Interviewer: The starting design is a nanobody against methylated-DNA--protein-cysteine methyltransferase from Coriobacteriales.

Target: MMYSTYEPTLIAPLVLGSEDGTSLCACQFTSGRDAAKFCWDGAERSDQAPVFCQARSWLDRYFAGEAPDPTRLCLAPRGTTFQQAVWEALLTIPYGQTVTYGWVARRVSDMRGSRTSPRAVGGAVGANPIGIIVPCHRVVGADGSLTGFGGGIKAKVALLEHEGVALTGLTVPTRGTAL

Starting binder: QVQLVESGGGLVQAGGSLRLSCAASGLTNDLLAMAWFRRAPGKEREFVAAIRLSFGTTYYADSVKGRFTISRDHAKNTVSLQMNSLRPEDTAVYYCAATREMMYGRLGLPDFYDYWGQGTRVTVSA

Computed backbone of the complex, before any changes:
């Protein structure tokens, strides 16, 4: 396991992870509940690995206000087949748009040929190991709730505002799970 | 709008290895999966292996699992099939295929794929 970091001005630093130096398996927030999600102790810091140079270049474009295509990166998140289906569905959410957990559940149901609930999807969305690039921040509650973001509500609001999402009608949760 | 070109076929002895490649060109940005199929003389096309292009997840027919490896070179927009421990029954024309369809459960079905290459012949001698 290798890692590097990315330090944007908009949000707290990110930890980038790769198992093979060529595909990205993690882009972890250092804020919110995700700050404890991975322990990078014993991982080799490798700032010059091609995967991390490519990821930082992508993130540079994103934070500069561009809408870079995440499929231009080699992404290899670890997870169950169900989680993989959810994360693939997240990749289809356009920059600057939000969808509900119900929308994601319907898309995953179509992909798998079986019924999927918004609650099951919520767990997988919260387990997304490649934040921002796999755009879990674009998923909101049916009532506009911003709950369930592992990077913390401040980071989610910052990312959505950065993308030009109108925040009217969205709510900051007073209780909820960190997804 | 998508063109697929296979290469790497040929004659090989049983137990040997070959590496097939498939280059995709044209409007490839929204392709979601690529696959290999094969057709032996007198038989229908048979699924060999597939790869989802989002995260590189791979799928194999039982007959080739453990012997064949599908992989991609994201930078070169190519998909490869490494074929090891080849048997005479692996003799076939191998076809590269690609799809824009999202369905997971249809990766083994020829009708799922929108684009096809012309094929490359692999002959495995006893």
């Amino acid at each position: 396991m290798m890692y590097s970091t990315y330090e944007p001005t908009l949000i707290a630093p990110l930890v980038l992870g790769s198992e093979d130096g060529t595909s990205l398996c993690a882009c972890q927030f250092t804020s919110g509940r995700d700050a404890a999600k991975f322990c990078w102790d014993g991982a080799e810091r490798s700032d010059q690995a091609p995967v991390f140079c490519q990821a930082r270049s992508w993130l540079d474009r994103y934070f500069a206000g561009e809408a870079p295509d995440p499929t231009r990166l080699c992404l290899a998140p670890r997870g169950t087949t169900f989680q993989q289906a959810v994360w693939e569905a997240l990749l289809t959410i356009p920059y600057g748009q939000t969808v509900t957990y119900g929308w994601v559940a319907r898309r995953v149901s179509d992909m798998r040929g079986s019924r999927t609930s918004p609650r099951a999807v919520g767990g997988a969305v919260g387990a997304n190991p490649i934040g921002i690039i796999v755009p879990c921040h674009r998923v909101v509650g049916a009532d506009g709730s911003l709950t369930g973001f592992g990077g913390g509500i401040k980071a989610k609001v910052a990312l959505l505002e950065h993308e030009g999402v109108a925040l009217t009608g969205l709510t900051v949760p007073t209780r909820g799970t960190a997804l | 709008q998508v063109q697929l070109v296979e290469s790497g076929g040929g004659l090989v002895q049983a137990g040997g290895s070959l590496r097939l490649s498939c280059a995709a060109s044209g409007l490839t940005n929204d392709l979601l999966a690529m696959a290999w199929f094969r057709r032996a003389p007198g038989k229908e096309r048979e699924f060999v292996a597939a790869i989802r292009l989002s995260f590189g997840t791979t799928y194999y027919a039982d007959s080739v699992k453990g012997r064949f490896t599908i992989s991609r070179d994201h930078a070169k927009n190519t998909v490869s099939l490494q074929m090891n421990s080849l048997r005479p029954e692996d003799t076939a024309v191998y076809y590269c295929a690609a799809t824009r369809e999202m369905m997971y459960g249809r990766l083994g079905l020829p009708d799922f794929y929108d684009y096809w290459g012309q094929g490359t012949r692999v002959t495995v001698s006893a």

How does it sit?

Designer: All structures and binding outcomes here are computed, not measured. Numbering runs sequentially along each chain, without an antibody scheme.

The site centres on Glu88, in a target helix. From the binder's CDR2 loop, Arg52 forms a salt bridge with it and Ser54 a hydrogen bond. Binder Phe55 lies against a largely hydrophobic patch including target Leu75, Pro77, Trp87 and Leu91, while binder Thr57 hydrogen-bonds to target Gln84. In CDR3, Met102, Met103 and Tyr104 gather around target Met111, and Tyr104 also hydrogen-bonds to Glu88. Framework His74 meets target Thr71, Arg72 and Cys74.

Interviewer: With that binder as the baseline, what does p.Ser54Ala do?

Designer: Predicted binding is improved, and this becomes the baseline. Alanine gives up the hydrogen bond to target Glu88 but still rests against it. Binder Phe55 trades target Val134 for Gln84, and binder His74 gains contact with target Leu73. The hydroxyl appears dispensable.

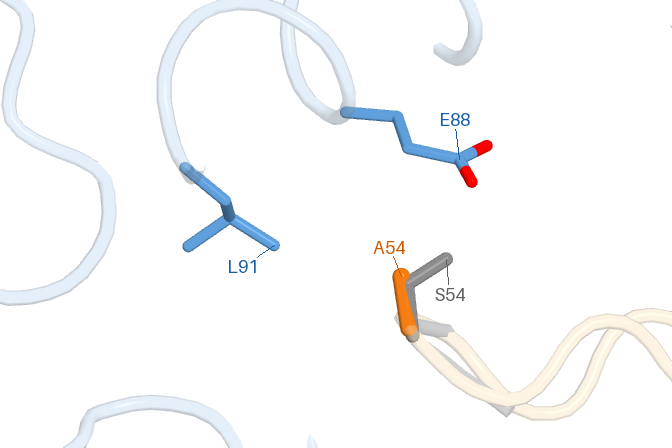
The p.Ser54Ala site with target Glu88 and Leu91, showing the old side chain in gray, the new in orange and target residues in blue. Each close-up shows one of several predicted models, with close polar atoms joined by dashes; the text follows the consensus of the predictions, so the two can differ.

Interviewer: How does p.Gly56Trp fare?

Designer: It ranks far lower. Glycine has no steady target contact, and with tryptophan the binder cannot be placed reliably. The loop may need glycine's small size or backbone freedom.

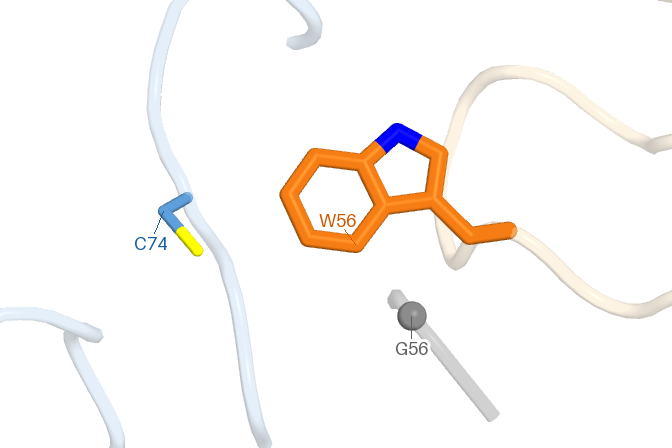
The p.Gly56Trp site with target Cys74.

Interviewer: And p.Arg52Leu?

Designer: Predicted binding is greatly reduced. Leucine cannot reproduce the salt bridge to target Glu88, and no dependable arrangement emerges, suggesting that the charge pair helps position the binder.

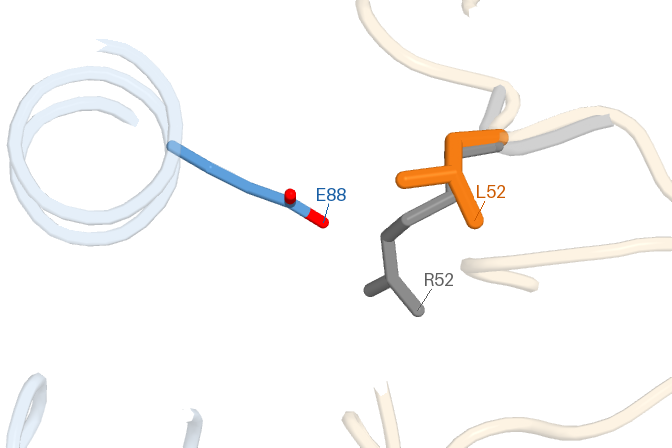
The p.Arg52Leu variant laid onto the earlier pose, with target Glu88.

Interviewer: What about p.Met103Tyr, in CDR3?

Designer: Predicted binding is essentially unchanged, so methionine stays. In the baseline it only grazes target Asp110, Met111 and Gly113. Tyrosine settles against the latter two, but binder His74 loses hydrogen bonds to the target backbone, perhaps offsetting any gain.

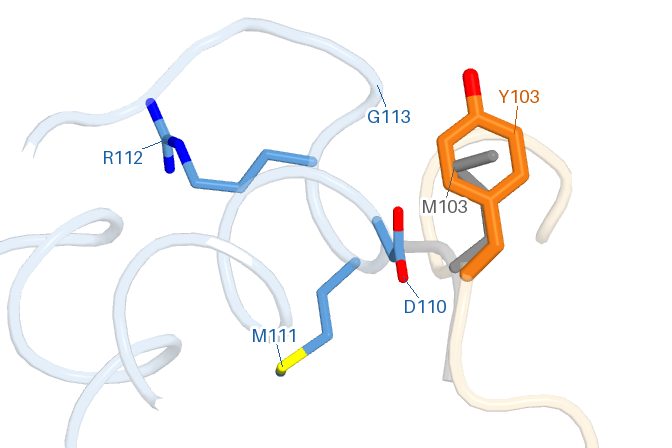
The p.Met103Tyr site with target Asp110, Met111, Arg112 and Gly113.

Interviewer: What happens with p.Asp30Gly, in CDR1?

Designer: It ranks far higher and is carried forward alongside Ala54. Neither residue touches the target steadily, so direct contacts don't explain this. Elsewhere, framework Arg72 gains packing and a hydrogen bond with target Thr71, and framework Asn77 meets target Arg72, though other contacts go, including binder Thr57's bond to target Gln84. Removing a charge or freeing the loop may let the framework settle differently.

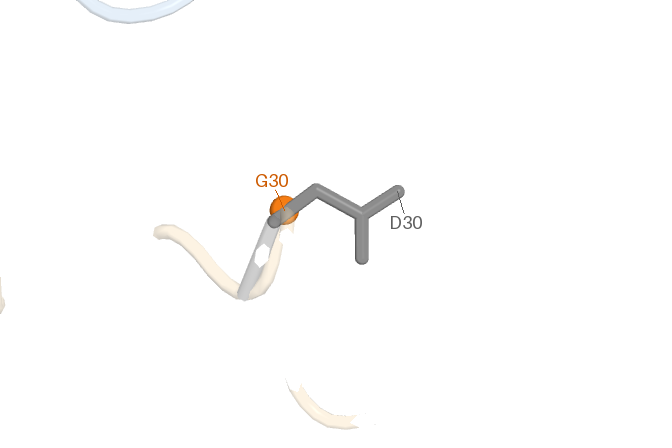
The p.Asp30Gly site, with the old binder laid onto the new pose and no target residue near enough to draw.

Interviewer: How does p.Met102Leu compare?

Designer: It is predicted to be advantageous and joins the baseline. Methionine touches target Thr92, Arg107 and Met111, whereas leucine touches Glu88 and Met111. Binder Arg52 now also packs against Glu88, and binder Tyr104 against target Ala85 and Arg112. The shorter, branched side chain may help its neighbours fit.

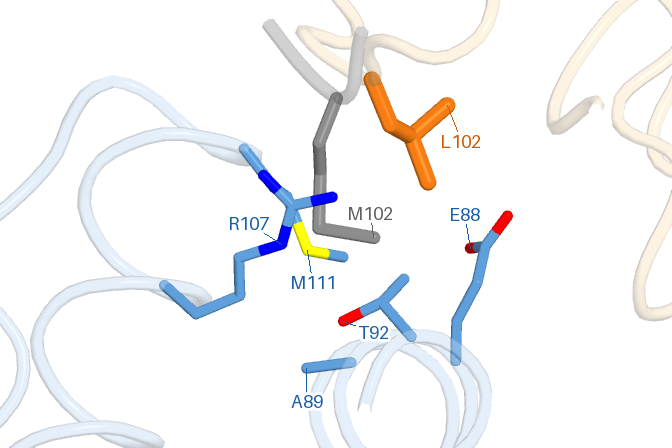
The p.Met102Leu site with target Glu88, Ala89, Thr92, Arg107 and Met111.

Interviewer: What does the p.Arg52Asn trial show?

Designer: A much poorer predicted binder. Asparagine hydrogen-bonds to target Glu88, but the salt bridge goes, along with some framework packing against target Thr71 and Arg72. A neutral hydrogen bond seems a poor substitute for arginine's charge and reach.

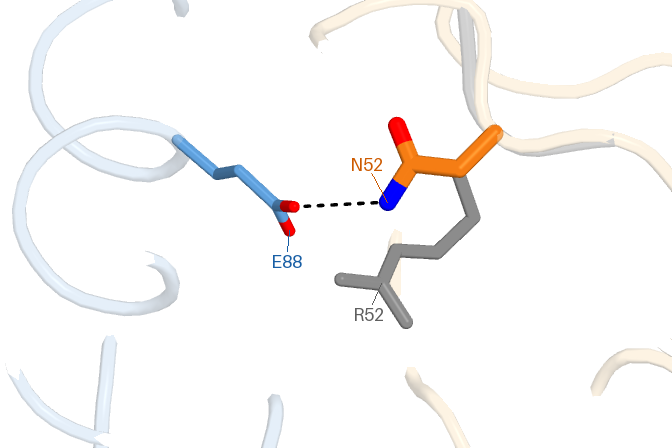
The p.Arg52Asn site with target Glu88.

Interviewer: And p.Ala54Arg?

Designer: That ranks far worse. Alanine packs against target Glu88 alone; arginine also reaches Thr71 and Leu91, and the binder shifts. CDR1 residues Asn29 and Leu32 lose touch with target Asp69 and Thr92. There is probably too little room for arginine, even beside an opposite charge.

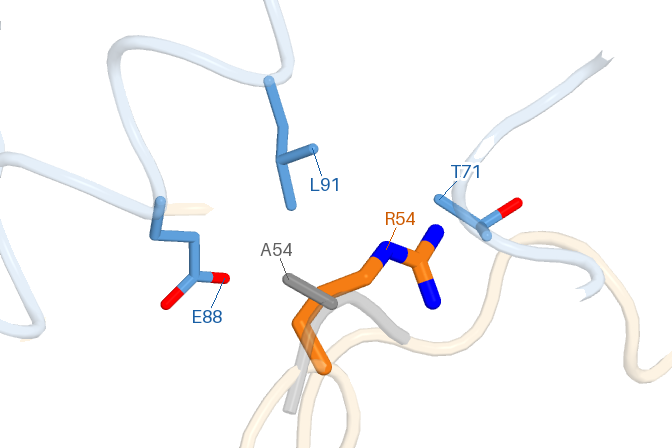
The p.Ala54Arg site with target Thr71, Glu88 and Leu91.

Interviewer: Where does p.Phe55Leu rank?

Designer: Far lower than the baseline. The phenyl ring spans target Leu75, Pro77, Gln84, Trp87, Glu88 and Leu91, and with leucine the binder's placement becomes uncertain. Being hydrophobic is apparently not enough, as this patch seems to need a broad, flat partner.

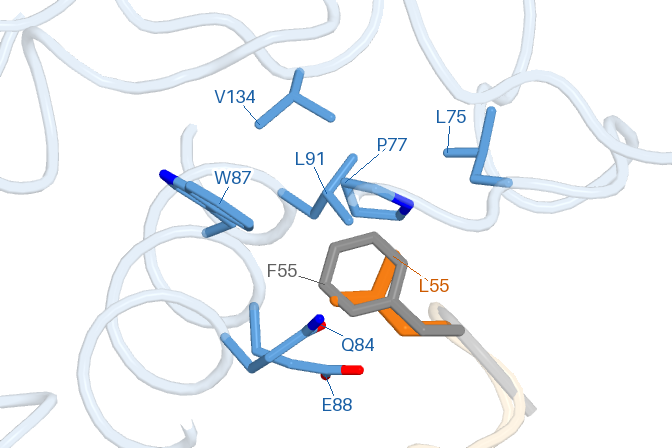
The p.Phe55Leu site with target Leu75, Pro77, Gln84, Trp87, Glu88, Leu91 and Val134.

Interviewer: What about p.Arg52Phe?

Designer: The change is predicted to be severely damaging. Arginine both packs against target Glu88 and pairs with its charge. Phenylalanine offers bulk without charge, and the prediction settles on no convincing complex.

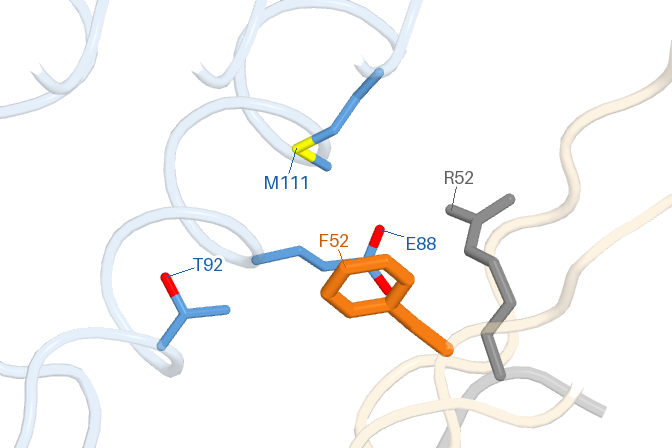
The p.Arg52Phe site with target Glu88, Thr92 and Met111.

Interviewer: How does p.Leu102Trp do?

Designer: Predicted binding is sharply reduced. Tryptophan keeps leucine's partners and adds target Ala89, Thr92 and Arg107, with a hydrogen bond to the Arg107 backbone. However, binder Tyr104 loses target Ala85 and Arg112. The large ring may gain its contacts at a neighbour's expense.

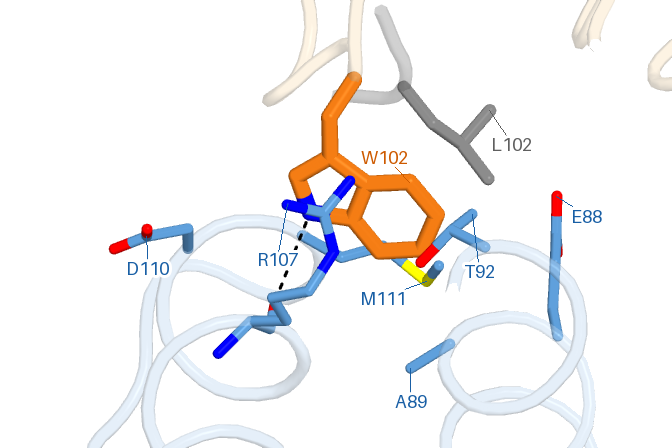
The p.Leu102Trp site with target Glu88, Ala89, Thr92, Arg107, Asp110 and Met111.

Interviewer: And p.Tyr104Leu?

Designer: It is a far poorer predicted binder. Leucine keeps the packing and backbone-to-backbone hydrogen bond with target Met111, but loses tyrosine's contacts with target Ala85, Glu88 and Arg112, including the hydrogen bond to Glu88. The ring and hydroxyl together probably tie these helical stretches of the target to CDR3.

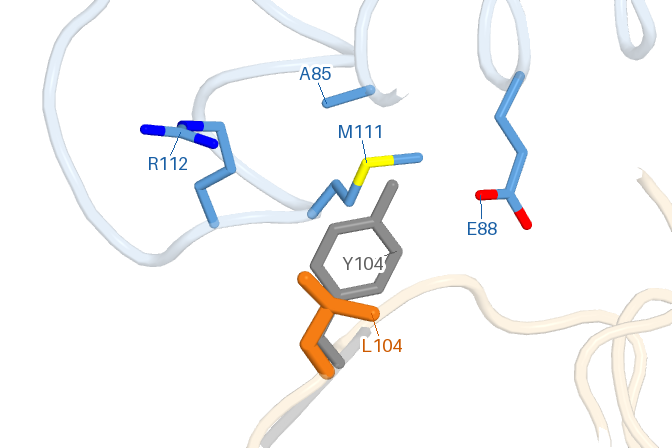
The p.Tyr104Leu site with target Ala85, Glu88, Met111 and Arg112.

Interviewer: What comes of p.Arg52Thr?

Designer: It ranks lower. Short, neutral threonine only brushes target Glu88 and cannot form the salt bridge. The contacts don't explain why it costs less than the other replacements here.

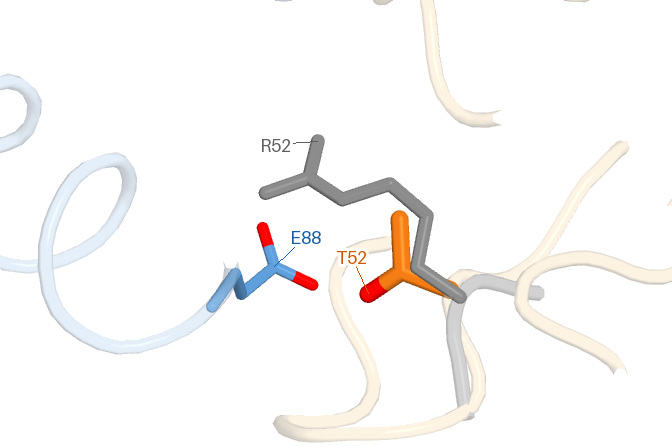
The p.Arg52Thr site with target Glu88.

Interviewer: How about p.Leu102Tyr?

Designer: It ranks much worse. Tyrosine keeps target Met111 but loses Glu88. Binder Arg52 also loses its packing against that glutamate, and binder Tyr104 its hydrogen bond to it. As with tryptophan, an aromatic ring here seems to disturb the surrounding side chains.

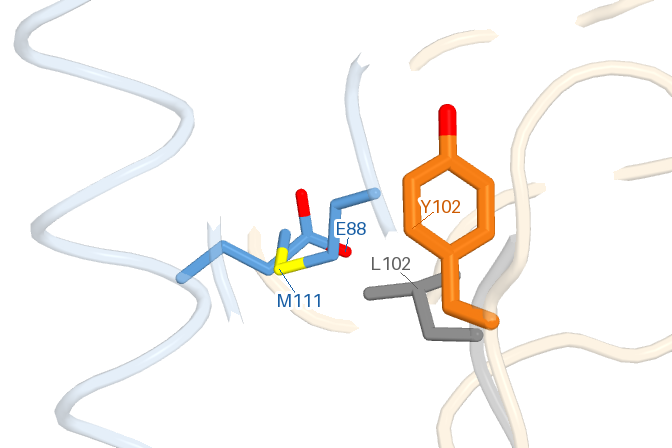
The p.Leu102Tyr site with target Glu88 and Met111.

Interviewer: What does p.Phe55Trp do?

Designer: Predicted binding is reduced. Tryptophan covers most of phenylalanine's patch and hydrogen-bonds to the backbone of target Gln84. New contacts appear at target Ala67 and Asp110, but target Glu88 loses binder Arg52's packing and Tyr104's hydrogen bond. Staying aromatic may explain why the penalty is smaller than with leucine.

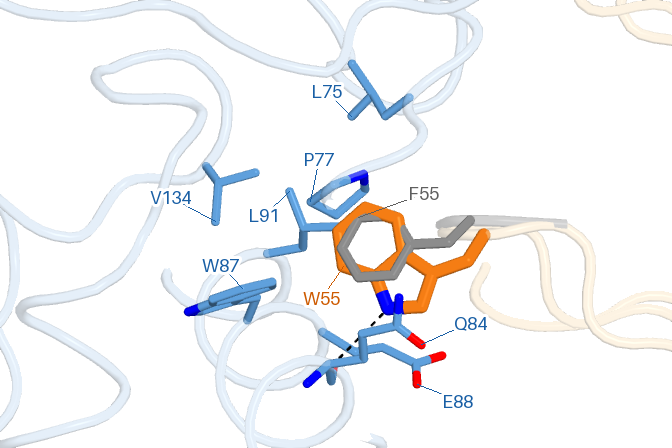
The p.Phe55Trp site with target Leu75, Pro77, Gln84, Trp87, Glu88, Leu91 and Val134.

Interviewer: And p.Ala54Gly?

Designer: It is predicted to be tolerated, ranking about level, so alanine stays. Where alanine rests against target Glu88, glycine only skims it and target Thr71, Leu75 and Leu91. Binder Phe55 and Tyr104 also lose some packing. Smallness seems to matter more here than the methyl group.

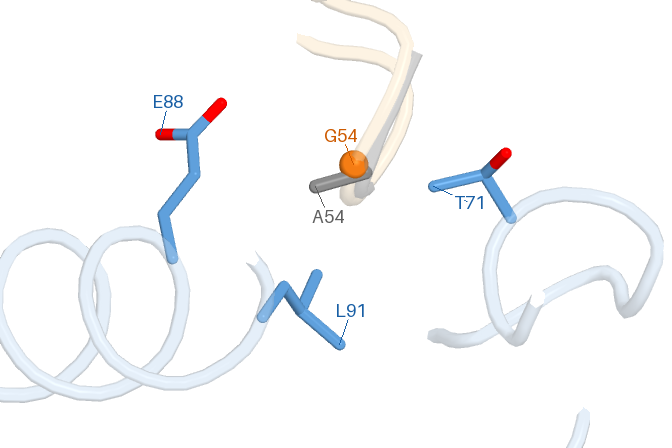
The p.Ala54Gly site with target Thr71, Glu88 and Leu91.

Interviewer: Which design ranks highest overall?

Designer: The one carrying p.Asp30Gly + p.Ser54Ala + p.Met102Leu. It ranks far better than the start, and its interface is confidently predicted.

Its sequence: QVQLVESGGGLVQAGGSLRLSCAASGLTNGLLAMAWFRRAPGKEREFVAAIRLAFGTTYYADSVKGRFTISRDHAKNTVSLQMNSLRPEDTAVYYCAATRELMYGRLGLPDFYDYWGQGTRVTVSA

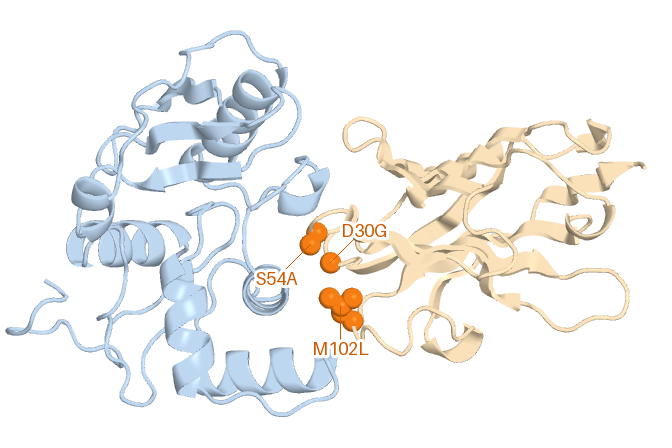
The whole final complex, with the target pale blue, the binder pale orange and side chains that differ from the start as orange spheres.

Interviewer: So what does this target want from a binder?

Designer: The predictions favor surrounding target Glu88 with binder Arg52 for the salt bridge, Tyr104 for a hydrogen bond and packing that extends to target Met111, and a medium-sized aliphatic residue, preferably leucine, at 102. Phenylalanine at binder position 55 suits the adjoining hydrophobic patch, while the framework rests against the target stretch from Thr71 to Cys74.

They also favor small binder residues at certain positions: glycine over aspartate at 30, alanine or glycine at 54, and glycine over tryptophan at 56. Position 103 accepts methionine or tyrosine. The changes they argue against are neutral replacements at 52, arginine at 54, leucine or tryptophan at 55, aromatic rings at 102 and leucine at 104. A larger side chain can touch more of this target and still give a poorer predicted binder, so its effect on its neighbours deserves as much attention as its own contacts.